Mutating a nanobody against a Bellilinea LuxR family regulator

Our target is a LuxR family transcriptional regulator from Bellilinea: MKMELTHRERQIMELLCEGKTHHQIALDLKISPKTVESYLTRLYRKLGVHNRSSAVAVYCVEMNRKEF

Our starting nanobody, numbered sequentially along its chain: QVQLVESGGGSVQAGGSLRLSCAASGSTDDIVAVGWFRQAPGKEREGVAALYIVFSNTYYANSVKGRFTVSLDNAKNTVYLQMNSLKPEDTALYYCAAMERYSSDFLNPKYYDYWGQGTQVTVSA

In silico complex, binder last:
Amino acid sequence: MKMELTHRERQIMELLCEGKTHHQIALDLKISPKTVESYLTRLYRKLGVHNRSSAVAVYCVEMNRKEF
Amino acid sequence: QVQLVESGGGSVQAGGSLRLSCAASGSTDDIVAVGWFRQAPGKEREGVAALYIVFSNTYYANSVKGRFTVSLDNAKNTVYLQMNSLKPEDTALYYCAAMERYSSDFLNPKYYDYWGQGTQVTVSA
């Protein structure tokens, strides 16, 4: 049941939080856009969401926000 | 489909402890959260404790905070509820539940897709 994010998956989520496109993420990480899509499919499944905007809401706002 | 089987219920005196277990089987890779719920006779089912698996975030009802601990043994596909300092008001049928699709309201039974049959916990004064 436990499905923690890998290091690469966290890198991709951080870039999504910055508003980057799949193409920009591919360039930043030196991987193909197809590989980025594969990571996103696994990421969405692990988060329990079905699209980018939900993934961003969960990761960037609800779970990864810093309290100060 | 996911099957959930609770165990570990029983009778204990106030101040005692019990550990509930919930064995999960089937398509467990799609489960994103697990929760413990309870229902006393004539009352609505209420959330007790929950775990959002990917971040290991835990959530507790105010009435059990500091006394109950939810945890997961992923190797065994088993969820635990450690219940310490038990009180008579903890007497209820306890259910394990699993969530497939994210909801921020982790203690709301409405958002849970699979349910166990329940295990009885009885706390005497």
């Amino acid at each position: 049941m436990k499905m923690e994010l890998t290091h690469r998956e966290r890198q991709i989520m951080e870039l999504l939080c910055e508003g980057k496109t799949h193409h920009q993420i591919a360039l930043d990480l030196k991987i193909s856009p197809k590989t980025v899509e594969s990571y996103l499919t696994r990421l969405y499944r692990k988060l329990g969401v079905h699209n980018r905007s939900s993934a961003v809401a969960v990761y960037c706002v609800e779970m990864n926000r810093k309290e100060f | 489909q996911v099957q959930l089987v609770e165990s570990g219920g029983g009778s204990v005196q106030a101040g005692g402890s019990l550990r509930l277990s919930c064995a999960a089987s089937g398509s467990t890779d799609d489960i994103v959260a697990v929760g413990w719920f309870r229902q006393a006779p004539g009352k609505e089912r209420e959330g007790v404790a929950a775990l959002y698996i990917v971040f290991s975030n835990t959530y507790y009802a105010n009435s059990v905070k500091g006394r109950f601990t939810v945890s997961l043994d992923n190797a065994k596909n088993t969820v635990y509820l450690q219940m310490n300092s038990l009180k008579p008001e903890d007497t209820a049928l306890y259910y394990c539940a699993a969530m497939e699709r994210y909801s921020s309201d982790f203690l709301n039974p409405k958002y849970y897709d699979y349910w166990g049959q329940g295990t009885q916990v009885t706390v005497s004064a």

Every structure and every change in binding here is a computed prediction, unconfirmed by measurement.

We begin with Y52R+S104G. In the binder's CDR2, Tyr52 hydrogen-bonds to the backbone of target Leu47 and lies against Val58 and Met63, while Ser104 in CDR3 grazes Glu62. Predicted affinity is sharply down from the starting design, our template. The mutant has no reliable docked position. A charged arginine probably suits this nonpolar patch poorly, though the glycine may also loosen CDR3.

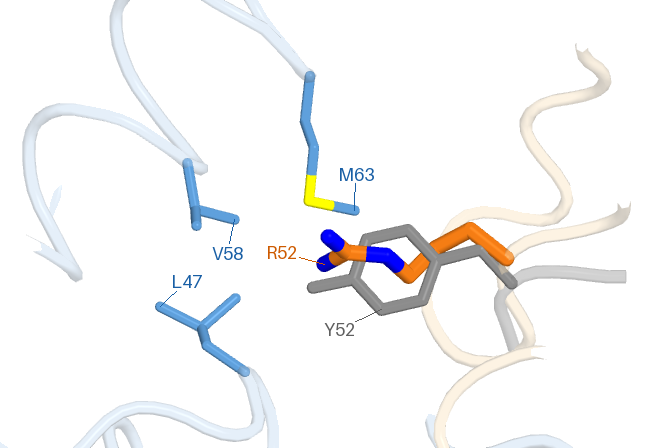
Y52R beside target Leu47, Val58 and Met63, with the old side chain gray, the new one orange and target residues blue. In every panel, a dashed line is a polar contact in that particular model; only those that persist from model to model count as bonds in the text.

Next is D29K+S56Y. Binder Asp29, in CDR1, has no steady contact, and Ser56, in CDR2, skims target Glu4. The pair is predicted to disfavor binding. Lys29 only brushes Met3, and Tyr56 finds no lasting partner. Binder Thr28 gains contact with Met1, while Val54 loses Glu4. The larger side chains seem to add little.

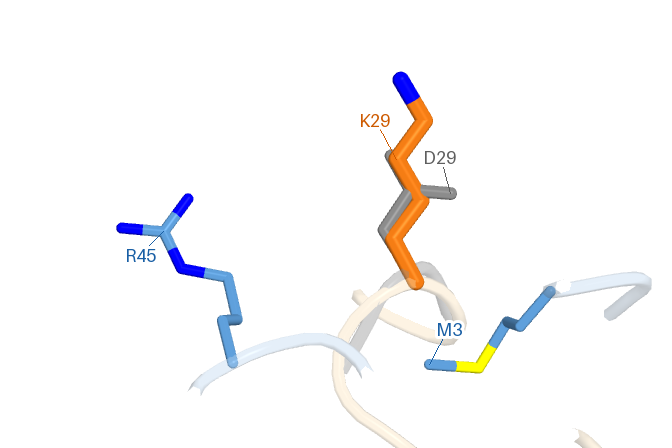
D29K with target Met3 and Arg45.

Now consider D29N+I53T+Y102F. Besides the idle Asp29, this changes binder Ile53, which rests on target Met1 and Lys2, and Tyr102 in CDR3. That tyrosine makes a backbone-to-backbone hydrogen bond with Gly48, packs against Gly48 and Val58, and hydrogen-bonds to Glu62. Introduce these mutations and you get a decline in predicted binding, with no trustworthy placement. Threonine is less hydrophobic than isoleucine and phenylalanine lacks the hydroxyl, so either could contribute.

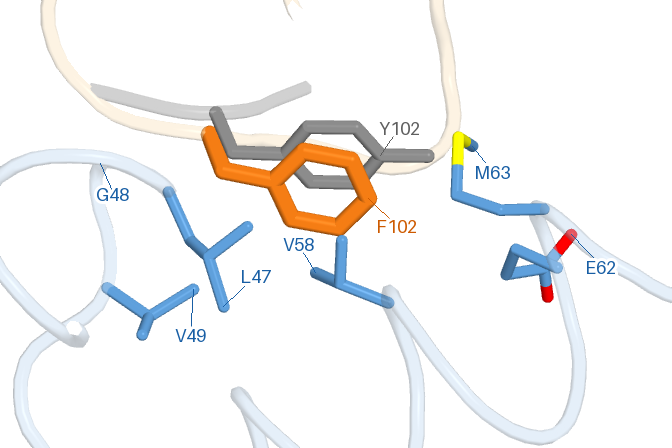
Y102F with target Gly48, Val58, Glu62 and their neighbors.

In T28M+D29A+V54A, the binder's Thr28 lightly touches target Met1, Asp29 has no regular partner, and Val54 lies along Met3, Glu4 and Leu5. Computed affinity drops steeply, and the complex is left uncertain. Trimming valine to alanine plausibly removes useful packing, but we cannot separate that from the CDR1 mutations.

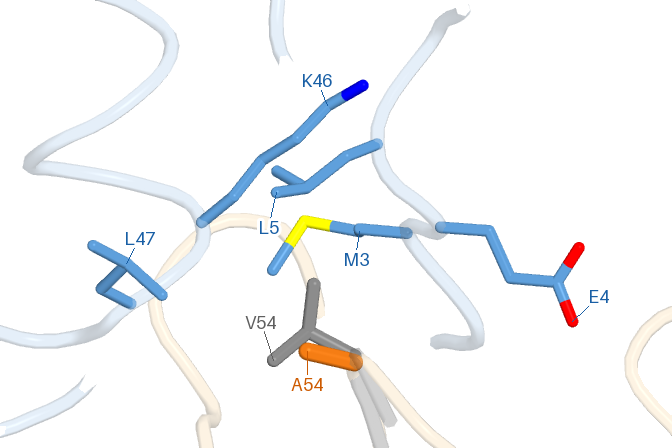
V54A, laid onto the template's pose, with target Met3, Glu4 and Leu5.

R101S+Y102W changes neighbors in CDR3: Arg101, which leans on target His50, and Tyr102, which reaches Gly48, Val58 and Glu62. Its modelled influence on binding is about neutral, so the template stays. Ser101 just grazes Gly48 and His50. Trp102 keeps the backbone bond and the packing on Gly48 and Val58, and now lies against Glu62 without hydrogen-bonding to it. Another large aromatic can apparently serve here.

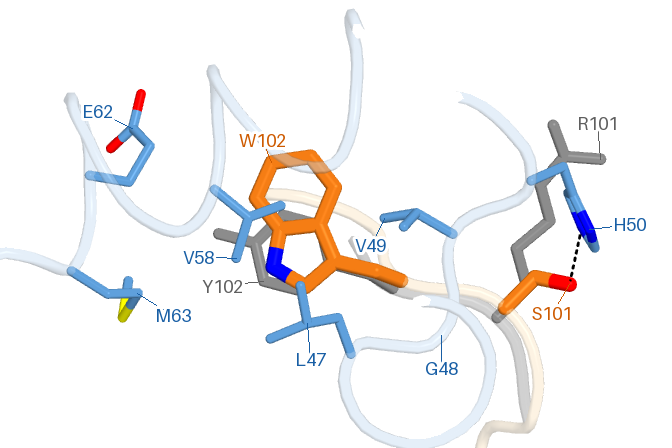
Y102W and R101S with target Gly48, His50, Val58 and Glu62.

Take D30L+I53V+Y102W. Binder Asp30, in CDR1, forms a salt bridge with target Arg45; Ile53 covers Met1 and Lys2; and Tyr102 sits over Gly48 and Val58. Make these changes and you see essentially no shift in predicted binding. Leu30 has no stable contact, Val53 keeps isoleucine's partners, and Trp102 holds the Gly48 bond while touching Val49, Ala57 and Val58. Elsewhere, binder Ser56 gains a hydrogen bond to Lys2, Val32 leaves Gly48, and Val54 leaves Glu4 and Leu5. The salt bridge looks dispensable in this combination, although gains may mask its loss.

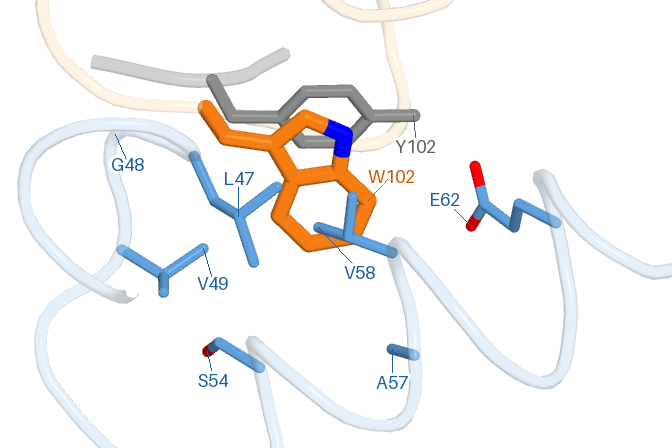
Y102W with target Gly48, Val49, Ala57 and Val58.

We turn to D29Y+V32G+F55Y. Asp29 is unengaged, Val32 in CDR1 touches target Gly48, and Phe55 in CDR2 nestles among Leu5, Leu47, Tyr59 and Met63. Expected affinity is far lower, and no dependable complex emerges. Burying a hydroxyl in that hydrophobic cluster could be costly, as could a flexible glycine in CDR1.

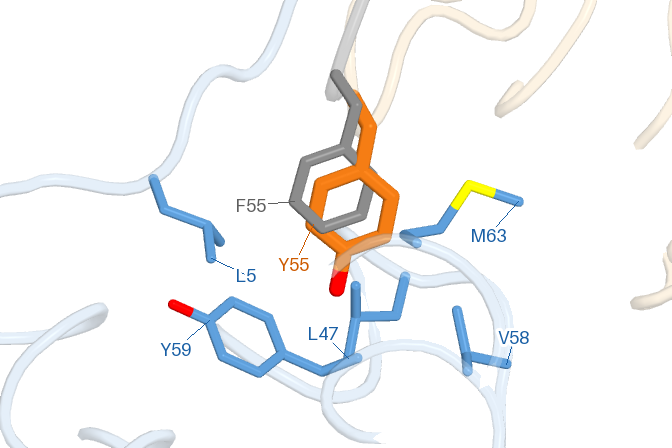
F55Y, laid onto the template's pose, among target Leu5, Leu47, Tyr59 and Met63.

With I31V+V32S+R101E, we change binder residues that contact target Met1, Gly48 and His50, respectively. Together they favor binding in the prediction, and this mutant becomes the template. Val31 has no steady partner, Ser32 skims Leu47 and Gly48, and Glu101 still rests on His50. These contacts do not explain the gain. Perhaps glutamate suits a stretch of target carrying Arg45, Lys46 and His50 better than arginine does, but that mutation is never tested alone.

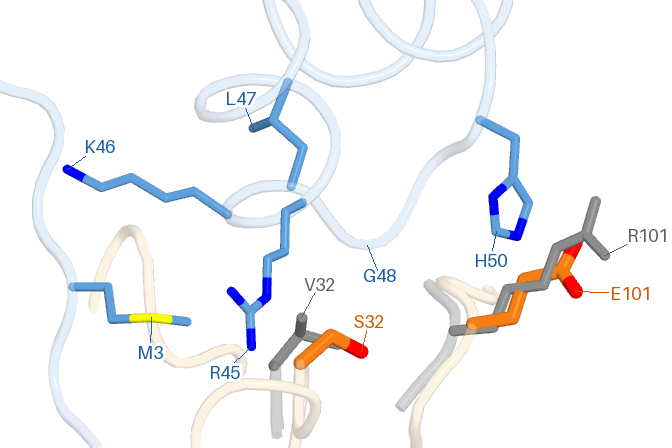
V32S and R101E with target Leu47, Gly48 and His50.

On this template we try D30S+F106Y. Asp30 pairs with target Arg45, and Phe106 in CDR3 just reaches Met63. Put both mutations in and predicted binding declines. Ser30 gives up the salt bridge and brushes Lys2, Tyr106 grazes Glu62 and Met63, and binder Val54 trades Glu4 for Lys2. The lost charge pair may matter, but since the Leu30 mutant held level without it, Tyr106 or the surrounding sequence may share responsibility.

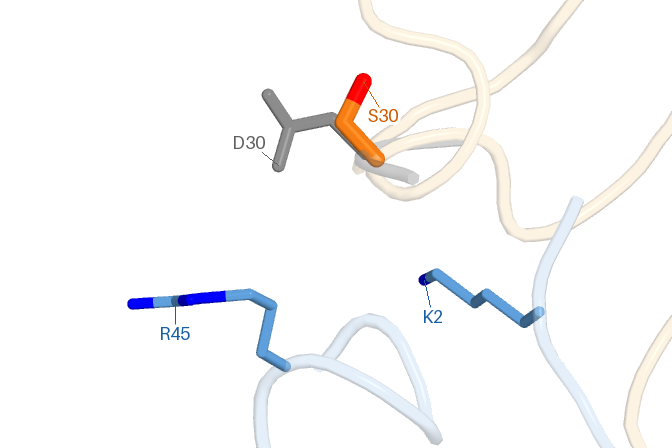
D30S with target Lys2 and Arg45.

E101N+Y102E returns us to CDR3. Glu101 contacts target His50, and Tyr102, still bonded to Gly48 and Glu62, also packs against Met63 in this template. Modelled affinity falls heavily, with no credible docking. Glutamate at 102 removes the ring and would put a negative charge near Glu62, a likely penalty whatever Asn101 contributes.

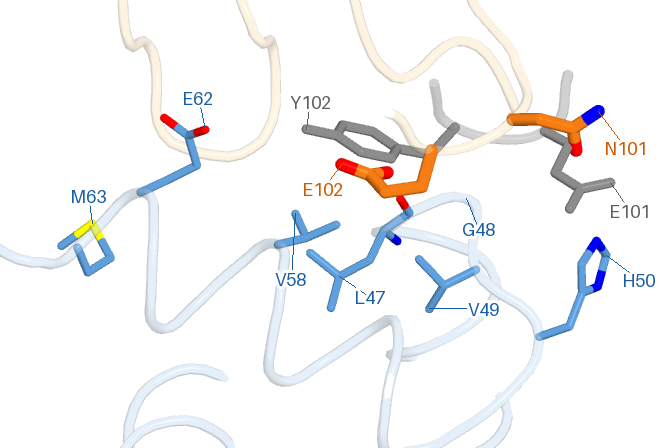
Y102E and E101N with target Gly48, His50, Val58 and Glu62.

Then comes V34R+E101T+Y102R. Binder Val34, in CDR1, touches target Met1, Glu101 meets His50, and Tyr102 spans Gly48, Val58, Glu62 and Met63. This set is predicted to disfavor binding strongly, and its placement is unresolved. Arginine at 102 could in principle pair with Glu62, but it may replace the ring's packing poorly. Arg34 also brings charge to a nonpolar contact.

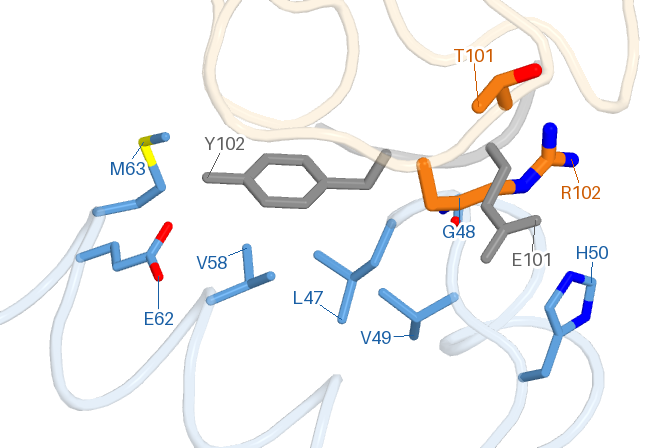
Y102R and E101T, laid onto the template's pose, with target His50, Val58 and Glu62.

Y102E+F106Y leaves Glu101 in place, changing the tyrosine over target Gly48 and Val58 and the phenylalanine at the edge of Met63. Introduce the pair and you get a large decline in computed binding, again without a convincing complex. Glu102 has now fared badly with different partners, which strengthens the case against it, though Tyr106 also appeared in a weaker mutant.

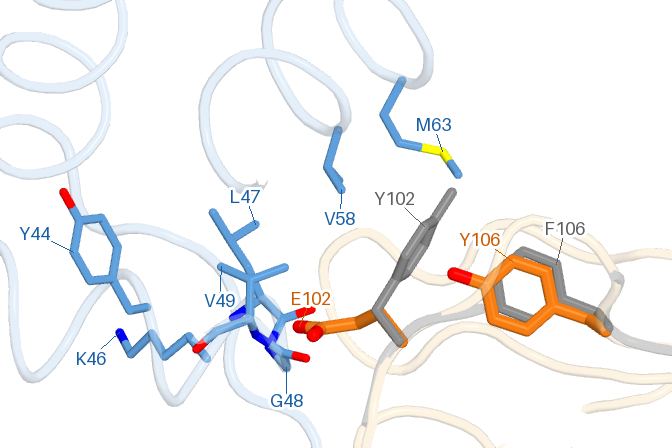
Y102E and F106Y, laid onto the template's pose, with target Gly48, Val58 and Met63.

Now take V34M+I53L. Both binder residues meet the target's N-terminal end, Val34 at Met1 and Ile53 at Met1 and Lys2. Predicted affinity is sharply up, and this mutant becomes the template. Met34 and Leu53 keep the same partners, but their surroundings shift. Binder Asp29 now packs against Met3, Ser56 hydrogen-bonds to Lys2, and framework Asn77 packs against Met1. Val54 loses Glu4, and framework Leu72 and Asn74 stop packing on Met1. The longer methionine and differently branched leucine probably seat this end of the target more snugly, though we cannot credit either alone.

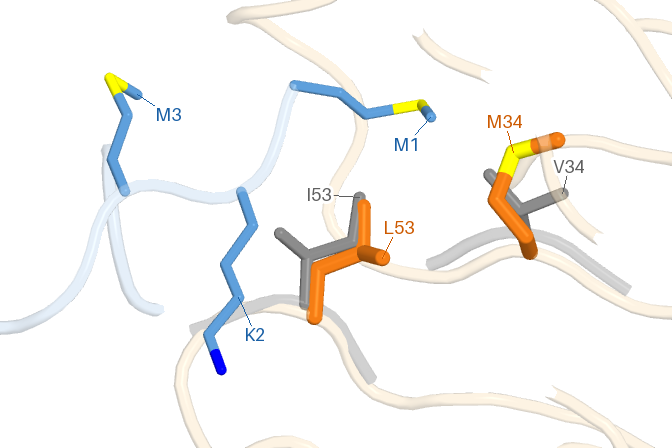
I53L and V34M with target Met1, Lys2 and Met3.

In F55L+S104L, we replace the ring that sits among target Leu5, Leu47, Tyr59 and Met63, along with the serine that skims Glu62. The prediction is that these mutations greatly disfavor binding. Leu55 keeps Tyr59 and Met63 but no longer reaches Leu5 or Leu47, while Leu104 presses against Glu62. Being hydrophobic seems insufficient at 55, where the ring's size and shape probably matter. A leucine against a carboxylate may add to the cost.

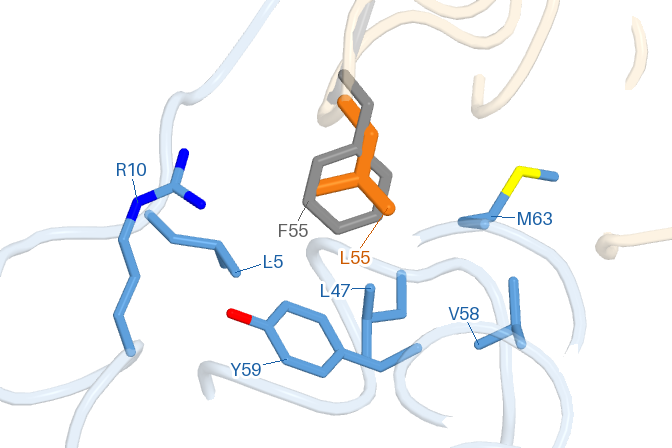
F55L with target Leu5, Leu47, Tyr59 and Met63.

Consider D30Y+Y52I+Y102F. Binder Asp30 pairs with target Arg45, Tyr52 bonds to the Leu47 backbone, and Tyr102 bonds to Gly48 and Glu62 while covering Val49, Val58 and Met63. Make these substitutions and expected binding plunges, leaving no reliable pose. The salt bridge and both original tyrosine hydroxyls go at once, along with the ring at 52. Since the tryptophan mutants managed without the Glu62 bond, its loss alone is a doubtful explanation.

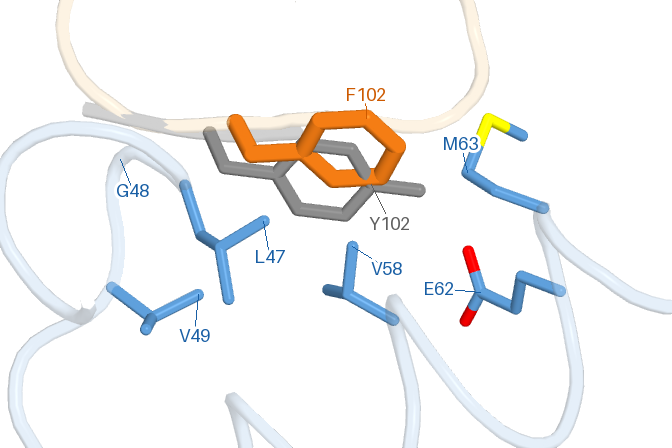
Y102F with target Gly48, Val49, Val58, Glu62 and Met63.

D29V+L53V+F106D changes Asp29, now resting on target Met3; Leu53, on Met1 and Lys2; and Phe106, just touching Met63. Computed affinity is far below the template's, and the docking is uncertain. Valine at 53 was tolerated in an earlier combination, but here it may undo the fit reached with leucine. Asp106 could also be unwelcome near Glu62, or deprive CDR3 of a supporting ring.

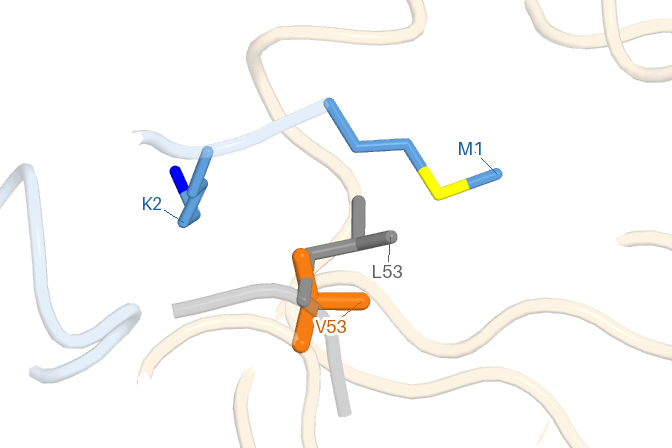
L53V with target Met1 and Lys2.

We come to D30N+F55V+S104G. Binder Asp30 holds target Arg45, Phe55 fills the cluster around Leu47, and Ser104 grazes Glu62. The combination is predicted to disfavor binding heavily, and yields no well-defined complex. Valine is smaller still than the leucine that lost contacts at 55, so an underfilled site is plausible, alongside the missing charge and a looser CDR3.

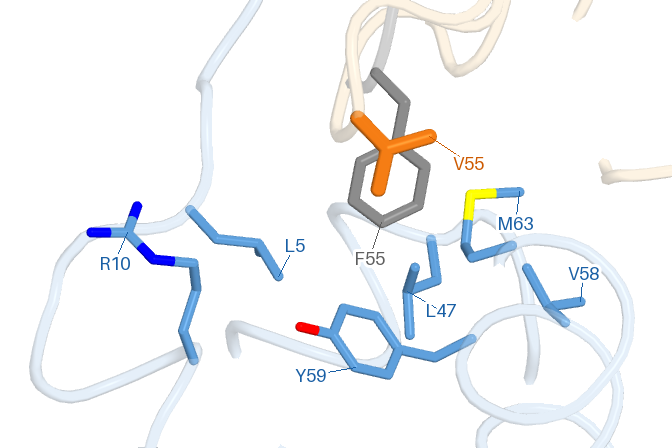
F55V with target Leu5, Leu47, Tyr59 and Met63.

The best design therefore carries I31V+V32S+V34M+I53L+R101E, with a confidently modelled interface and far better predicted binding than the start: QVQLVESGGGSVQAGGSLRLSCAASGSTDDVSAMGWFRQAPGKEREGVAALYLVFSNTYYANSVKGRFTVSLDNAKNTVYLQMNSLKPEDTALYYCAAMEEYSSDFLNPKYYDYWGQGTQVTVSA

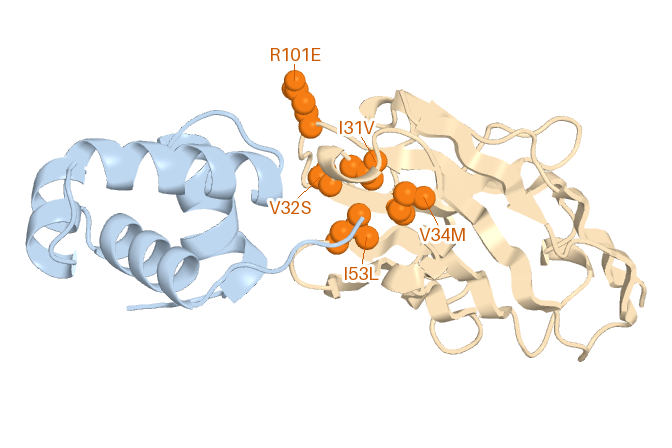
The final complex, target pale blue and binder pale orange, with side chains that differ from the start as orange spheres.

So what does this target want? On its helical surface, the predictions favor aromatic residues: binder Phe55 among Leu5, Leu47, Tyr59 and Met63, and Tyr52 against Val58 and Met63, bonded to the Leu47 backbone. Position 102 appears to need a large ring, tyrosine or tryptophan, with its backbone bonded to Gly48.

At the target's N-terminal end, they favor nonpolar packing from binder Met34, Leu53 and Val54, supported by hydrogen bonds from Ser56, Asn74 and Asn77. Around the edge, the best design keeps Asp30 against Arg45 and places Glu101 against His50, though both positions allow some variation.

The predictions argue against charge at 34, 52 or 102, phenylalanine at 102, smaller side chains at 54 or 55, and a hydroxyl at 55. Each warning comes from mutations made in combination, so treat it as an inference to test one residue at a time.